The target is a terpene cyclase/mutase family protein from Cutibacterium.

Target sequence: MVGAVGVTAAPAQAAQTSGPADYASQAQKAADYIDSHRADLVKGGLGSQLDGALALVAAGRKDSPTVAKVKDTIKAQGPSYCTRANVGGCAKVTITLLALGESTTYDGFDYANPVTSASKFNEYATNQALDMIALERLGKPIPKALFDKVTDDATTTPKWEDPDTDGLTLTALSHVKATSEQQGKITAAKAALVKRLDAARQNDGWGFKGKGPNVNTTAWVAPGLYRAGDADHKAQAVSGQTWLVKQQKDDGSFPASYSPMMATTQAVPALRGLQSYDNVGANQAKTVQIH

Starting minibinder sequence: MDEEETAKKVKKILEEHGIDPDELRENPDDVDEVPEKIPDDEIKKILDVDPDFTFPSPQSAFLDFLRLIEEYEEEELE

Folding the sequences together gives this model.
């Protein structure tokens, strides 16, 4: 019976995750949109432009003129974007330079040192997660103070739900080699984050309470959930990737209530096997210890 | 730009559009409606106020800015 083979494949895949797909054609359509709307990308701050560069790297276009423009912005604005008061900017430039296969000392400025030598971390959980990811991509230990702050914050009931941050934090926690005590904190943090993401899940994607799923949130959550979740949550992450692909418009962009460019740049790594800040491009995250 | 300067600028933009940060703190579920109440070009000003930030969405950025506003208003009163 021909129908029995096709039908049984679907139930077997639901019981066993088939893993994330590589939507390379859809990534090329999104990259065409980014390249053809370069002016919209460069109107954004350096942080948005770095996401544009990462998206183009994920699409195999690290040498495009758009990436070259982002590199020019790194030269012009990077030193003021990377500050010792907030190392998250340093971390995001470091991640981007590593993904591009560039030195993290770029145009005479050392972007990695502020991250590896930091003793203070700002209150933005997204920046704390990026600090961890930058260290993981550098192959450097996570400072105990950063690890404690991330895991304590993850297990603290938030004043407001923030699934973007929860998803990115799962990615950051997925590359840490821990002692027994530290592993207890990682396990508790992941469980708390997954529980909140269960509550934020809507129609195969993720979004803010009462707002339905959106591309930006799903593109950060699905990679994190795939790395950190059990078999059922890994399957949910793969369903989230499929949901993302279905959102793509004919012009290659992804819909957003605010910024299609921001949604599009954040979607592209997730289309490529659920890539994220930890593994897009060169110099992917390594398992690191806590000091 | 430091976090106190960021908080002041974001607070000013919100108040210019009739949005009281104290009322939003009292009902934080309403924070995800703010992008619908403010013109897109003003939302971009909020997202661009601090170049050290990276945010996936306006809602995530707005939540973090509300935390900063609360923190620095409490410090100022002391």

All structures and binding effects described here are predicted by computation, not measured in experiments.

The first design combines Leu47Phe, Pro56Ser, Leu63Lys and Leu68Lys, and is predicted to destabilize the complex relative to the starting baseline. No reliable binding mode emerges. Pro56 originally rests against target Asp164 and Trp220, and Leu63 against target Trp160, Asp162 and Phe208, so polar replacements may sacrifice useful packing.

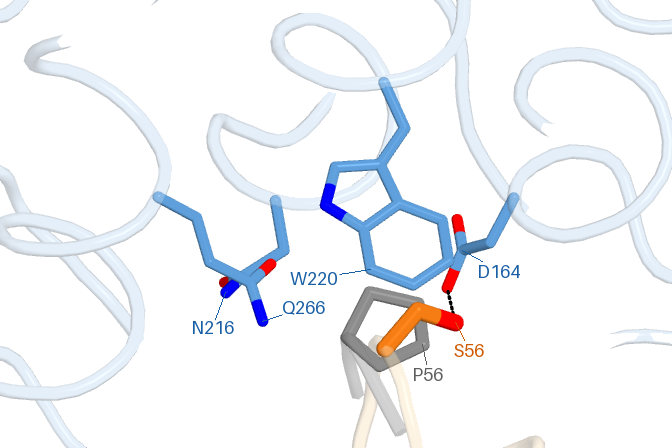
Pro56Ser near target Asp164, Asn216 and Trp220, with the old side chain gray, the new one orange and target residues blue. The close-ups each come from a single predicted structure, whose polar contacts are dashed; the text follows the consensus of the predictions, so the two can differ.

With Glu3Ala, Phe55Leu, Asp64Asn and Arg67Pro, predicted affinity falls, and the binder's placement is uncertain. In the baseline, Arg67 lies against target Trp160. Proline could forfeit that contact and disrupt the binder's helix, although its effect is not isolated.

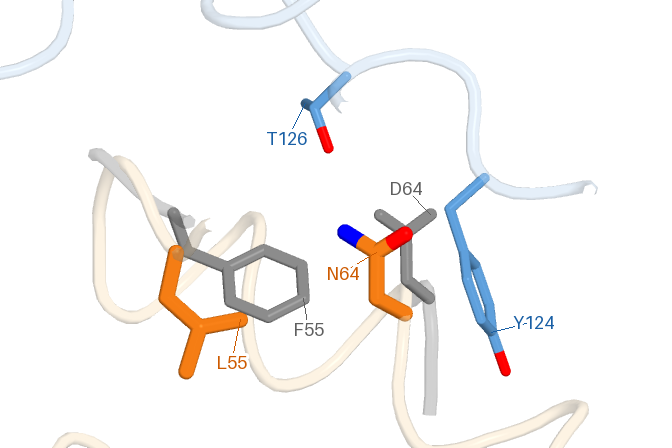
Asp64Asn and Phe55Leu near target Tyr124 and Thr126.

Glu36Asp, Thr54Gln, Pro56Leu and Glu71Ile together increase predicted affinity greatly and become the baseline. The binder shifts. Leu56 retains proline's contacts with target Asp164 and Trp220 and also reaches Thr126 and Leu168, suggesting that a larger nonpolar side chain fills this pocket better. Binder residue 54 trades target Lys92 and Leu130 for Met262, Asp36 preserves a salt bridge to target Lys211, and Ile71 remains peripheral. No substitution can take sole credit.

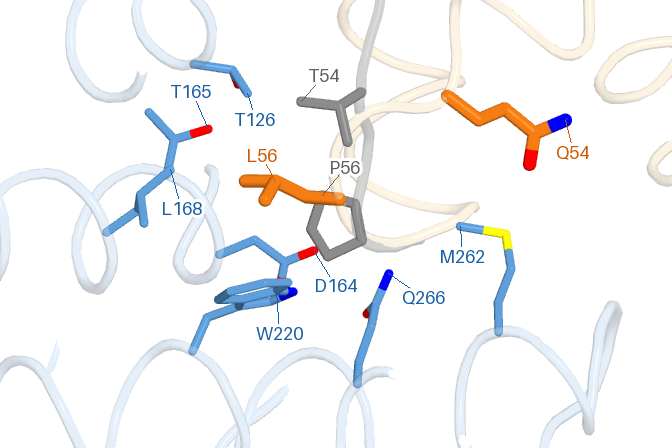
Pro56Leu and Thr54Gln among target Thr126, Asp164, Leu168, Trp220 and Met262.

The combination of Asp32Ile, Phe55Leu, Ser60Lys and Leu68Met is predicted to destabilize the complex severely. The model finds no dependable arrangement. Baseline Ser60 hydrogen-bonds to target Asp162 and sits against Asp164; lysine complements their charge but may be too long for the space.

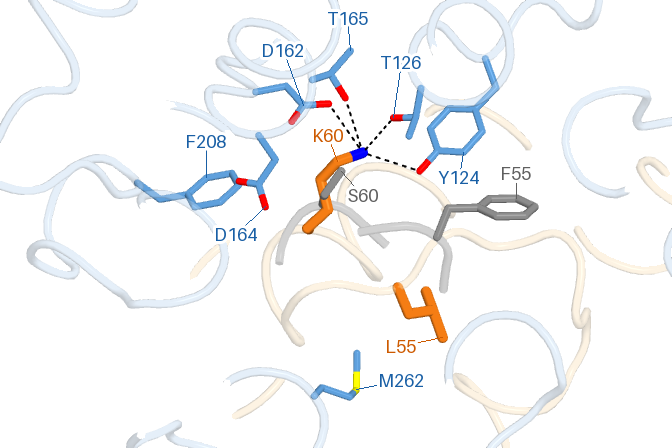
Ser60Lys and Phe55Leu near target Thr126, Asp162 and Asp164.

Predicted affinity rises with Asp32Tyr and Ile43Met, and both are carried forward. Where Asp32 packs only against target Lys209, tyrosine also meets Phe208 and hydrogen-bonds to the backbone of Glu161. A ring tipped with a hydroxyl plausibly suits this mixed aromatic and polar surface. Met43 keeps isoleucine's contact with target Tyr258 and may also contribute.

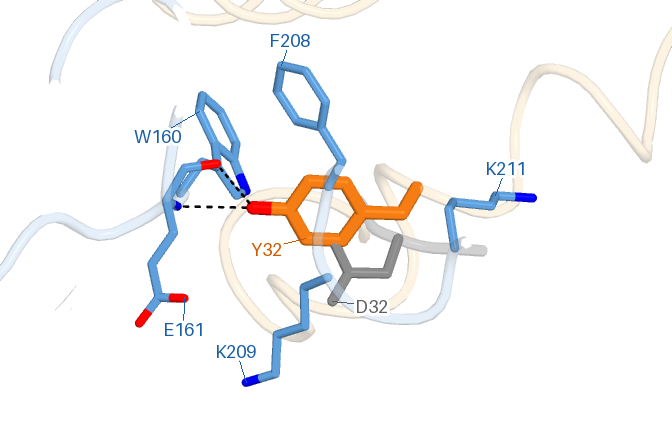
Asp32Tyr beside target Glu161, Phe208 and Lys209.

For Leu24Phe, Asp29Lys, Ser57Asn and Leu68Ser, predicted affinity decreases sharply, with no trustworthy model of the complex. Asp29Lys replaces the salt-bridge partner of target Lys209 with a like charge. Ser57Asn may also disturb the serine's hydrogen bond to target Asp164.

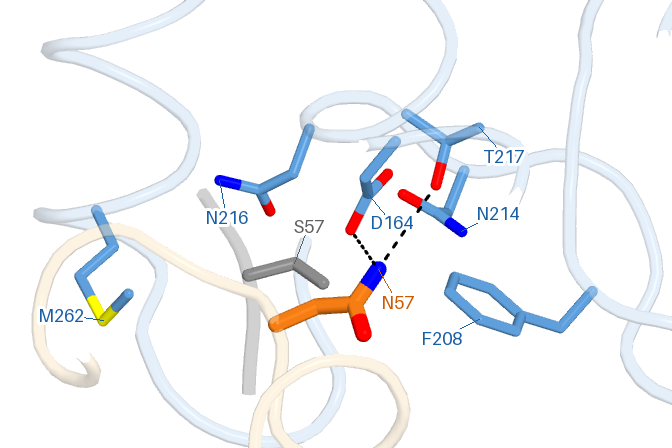
Ser57Asn near target Asp164 and Asn216.

A design bearing Glu33Trp, Ser57Lys, Glu70Asp and Ile71Glu shows a steep fall in predicted affinity. Its position on the target is unresolved. Tryptophan cannot reproduce the salt bridge from Glu33 to target Lys211, lysine may crowd the site of Ser57, and the shorter Asp70 may struggle to reach target Lys159.

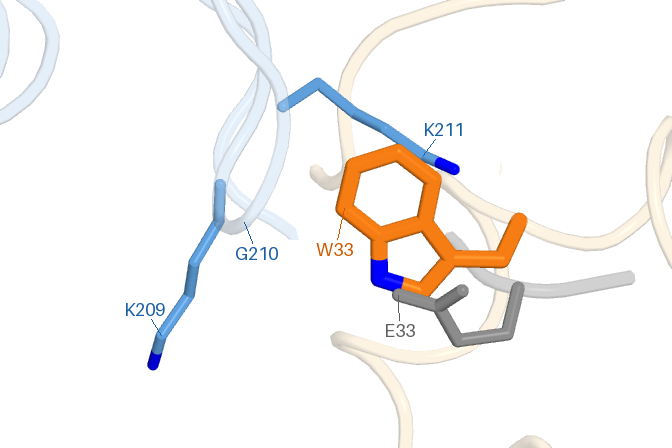
Glu33Trp near target Lys209 and Lys211, with the variant overlaid on the earlier design's pose.

Phe55Leu with Leu66Ile is predicted to destabilize the complex. Phe55 packs against target Tyr81, Val87 and Lys92, with a backbone hydrogen bond to Gln266, whereas leucine retains only Lys92. Since Ile66 still meets target Trp160, loss of the ring is the likelier cause.

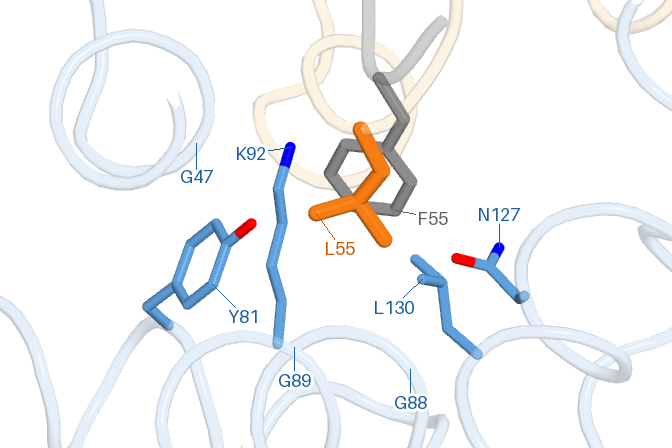
Phe55Leu near target Tyr81 and Lys92.

When Met1Arg, Glu3Tyr, Leu47Tyr and Arg67His are introduced, predicted affinity decreases. Tyr3 gains a hydrogen bond to target Asn86, and Tyr47 stays against target Tyr258. However, binder residue 1 loses its backbone hydrogen bond to target Arg84, and His67 only grazes target Trp160. These losses may outweigh the gain.

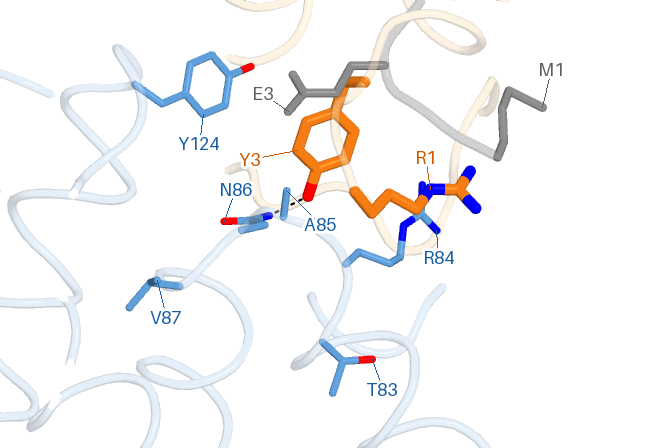
Glu3Tyr and Met1Arg near target Arg84, Ala85 and Asn86.

The pair Asp40Gly and Lys44Gln lowers predicted affinity. Binder residue 40 only brushes target Tyr258 in either form, and Gln44 adds a marginal contact with the same ring. These small changes do not explain the result.

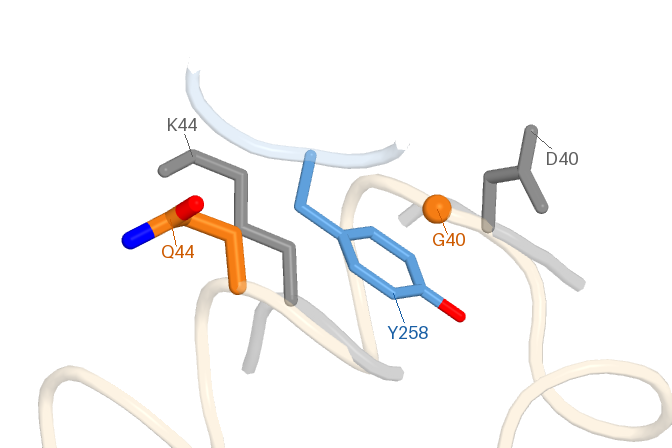
Asp40Gly and Lys44Gln near target Tyr258.

Together, Asp50Lys, Asp52Gly and Asp64Asn are predicted to destabilize the complex strongly. Both Asp50 and Asp52 form salt bridges with target Arg84 in the baseline, and neither bridge survives. Lys50 finds no lasting partner. Asn64 removes a like charge near target Asp162 and packs against Tyr124, apparently without compensating.

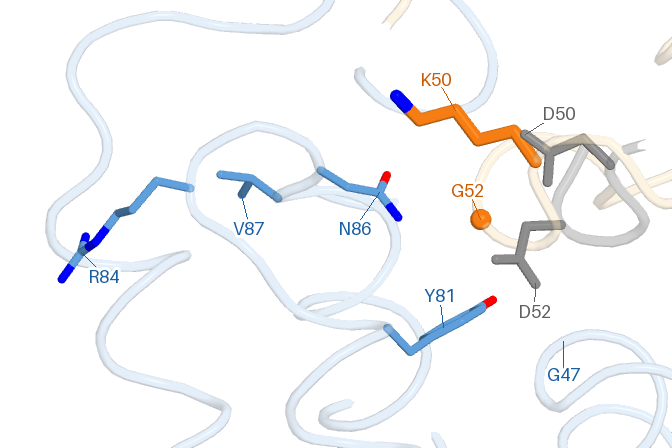
Asp52Gly and Asp50Lys near target Tyr81, Arg84 and Asn86.

Predicted affinity falls steeply with Pro28Glu, Leu56Met and Leu68Tyr, and no convincing bound structure results. Baseline Leu56 nestles among target Thr126, Asp164, Thr165, Leu168 and Trp220, where flexible, unbranched methionine may fit less well. Replacing Pro28, which rests on target Lys159, or enlarging binder residue 68 could also be responsible.

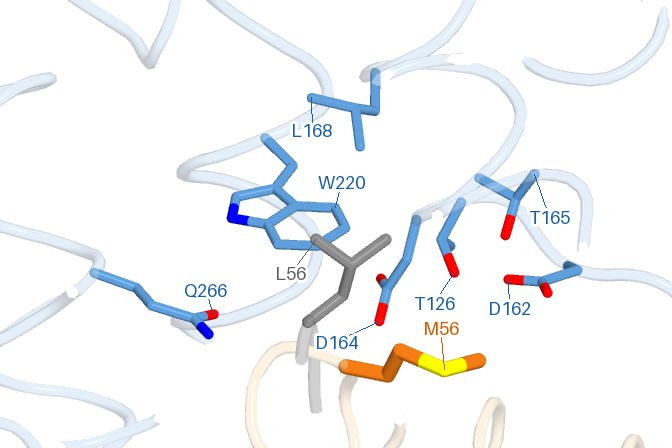
Leu56Met among target Thr126, Asp164, Leu168 and Trp220.

Asp40Gly, Asp52Gly and Leu63Ile are predicted to stabilize the complex, and this design becomes the baseline. Residue 52 gives up its salt bridge to target Arg84, but its backbone now hydrogen-bonds to target Asn86 and Gly89, perhaps because glycine lets the loop approach closely. Asp50 switches from target Arg84 to a hydrogen bond with Tyr124. Ile63 keeps leucine's partners, and Gly40 remains marginal. Both glycines also occur in earlier designs with lower predicted affinity, so any benefit appears to depend on the accompanying residues.

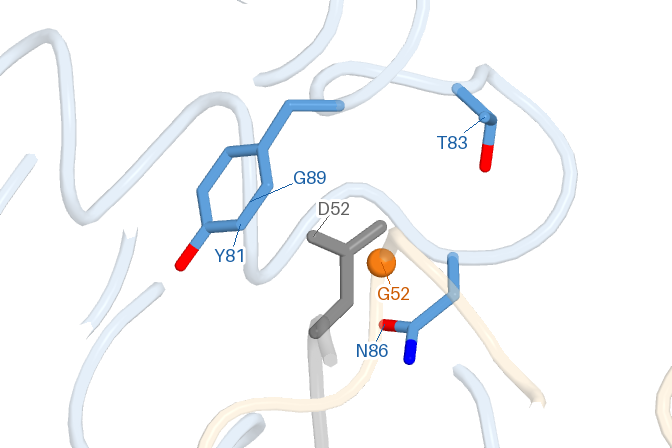
Asp52Gly near target Asn86 and Gly89, with the old binder overlaid on the new pose.

With Asp50Lys, Phe55Tyr and Gln59Leu, predicted affinity decreases greatly. Lys50 loses aspartate's hydrogen bond to target Tyr124, and Tyr55 only skims target Met262, against which phenylalanine packs. Leu59 maintains contact with target Phe208, making the other substitutions the likelier causes.

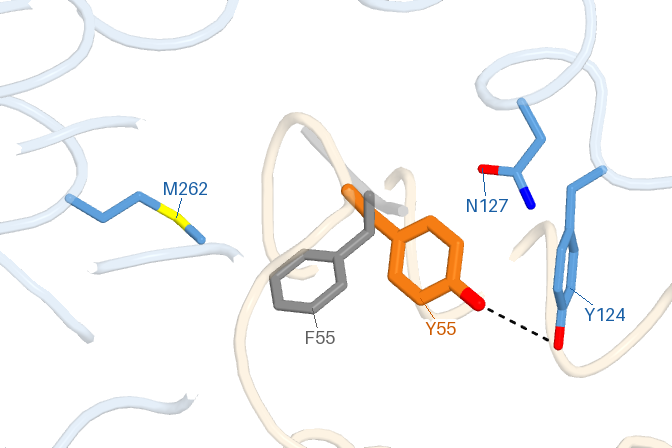
Phe55Tyr near target Tyr124, Asn127 and Met262.

The best design overall carries Asp32Tyr, Glu36Asp, Asp40Gly, Ile43Met, Asp52Gly, Thr54Gln, Pro56Leu, Leu63Ile and Glu71Ile. Its predicted affinity is far higher than that of the starting binder, and its interface is modelled with confidence.

Best design sequence: MDEEETAKKVKKILEEHGIDPDELRENPDDVYEVPDKIPGDEMKKILDVDPGFQFLSPQSAFIDFLRLIEIYEEEELE

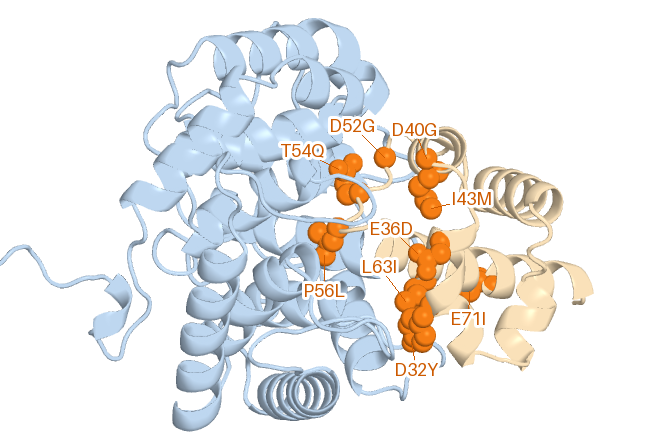
The whole final complex, with the target pale blue, the binder pale orange and side chains that differ from the start as orange spheres.

The predictions favor a binder loop that fits closely against the target: Gly52 for backbone hydrogen bonds, Gln54 bonding to target Tyr81, Phe55 against target Met262, and branched, nonpolar Leu56 beside target Leu168 and Trp220. Small hydroxyl side chains at binder positions 57 and 60 suit target Asp164 and Asp162. Around target Trp160 and Phe208, the favored packing comes from Tyr32, aliphatic Ile63 and the long side chain of Arg67. Acidic binder residues at 29, 33, 36 and 70 complement target Lys209, Lys211 and Lys159, while Asp50 bonds to target Tyr124.

The predictions argue against lysine at binder positions 29 and 50, larger side chains at 57 and 60, leucine or tyrosine at 55, and serine or methionine at 56. Because every design changes several residues at once, these preferences remain inferences about individual positions.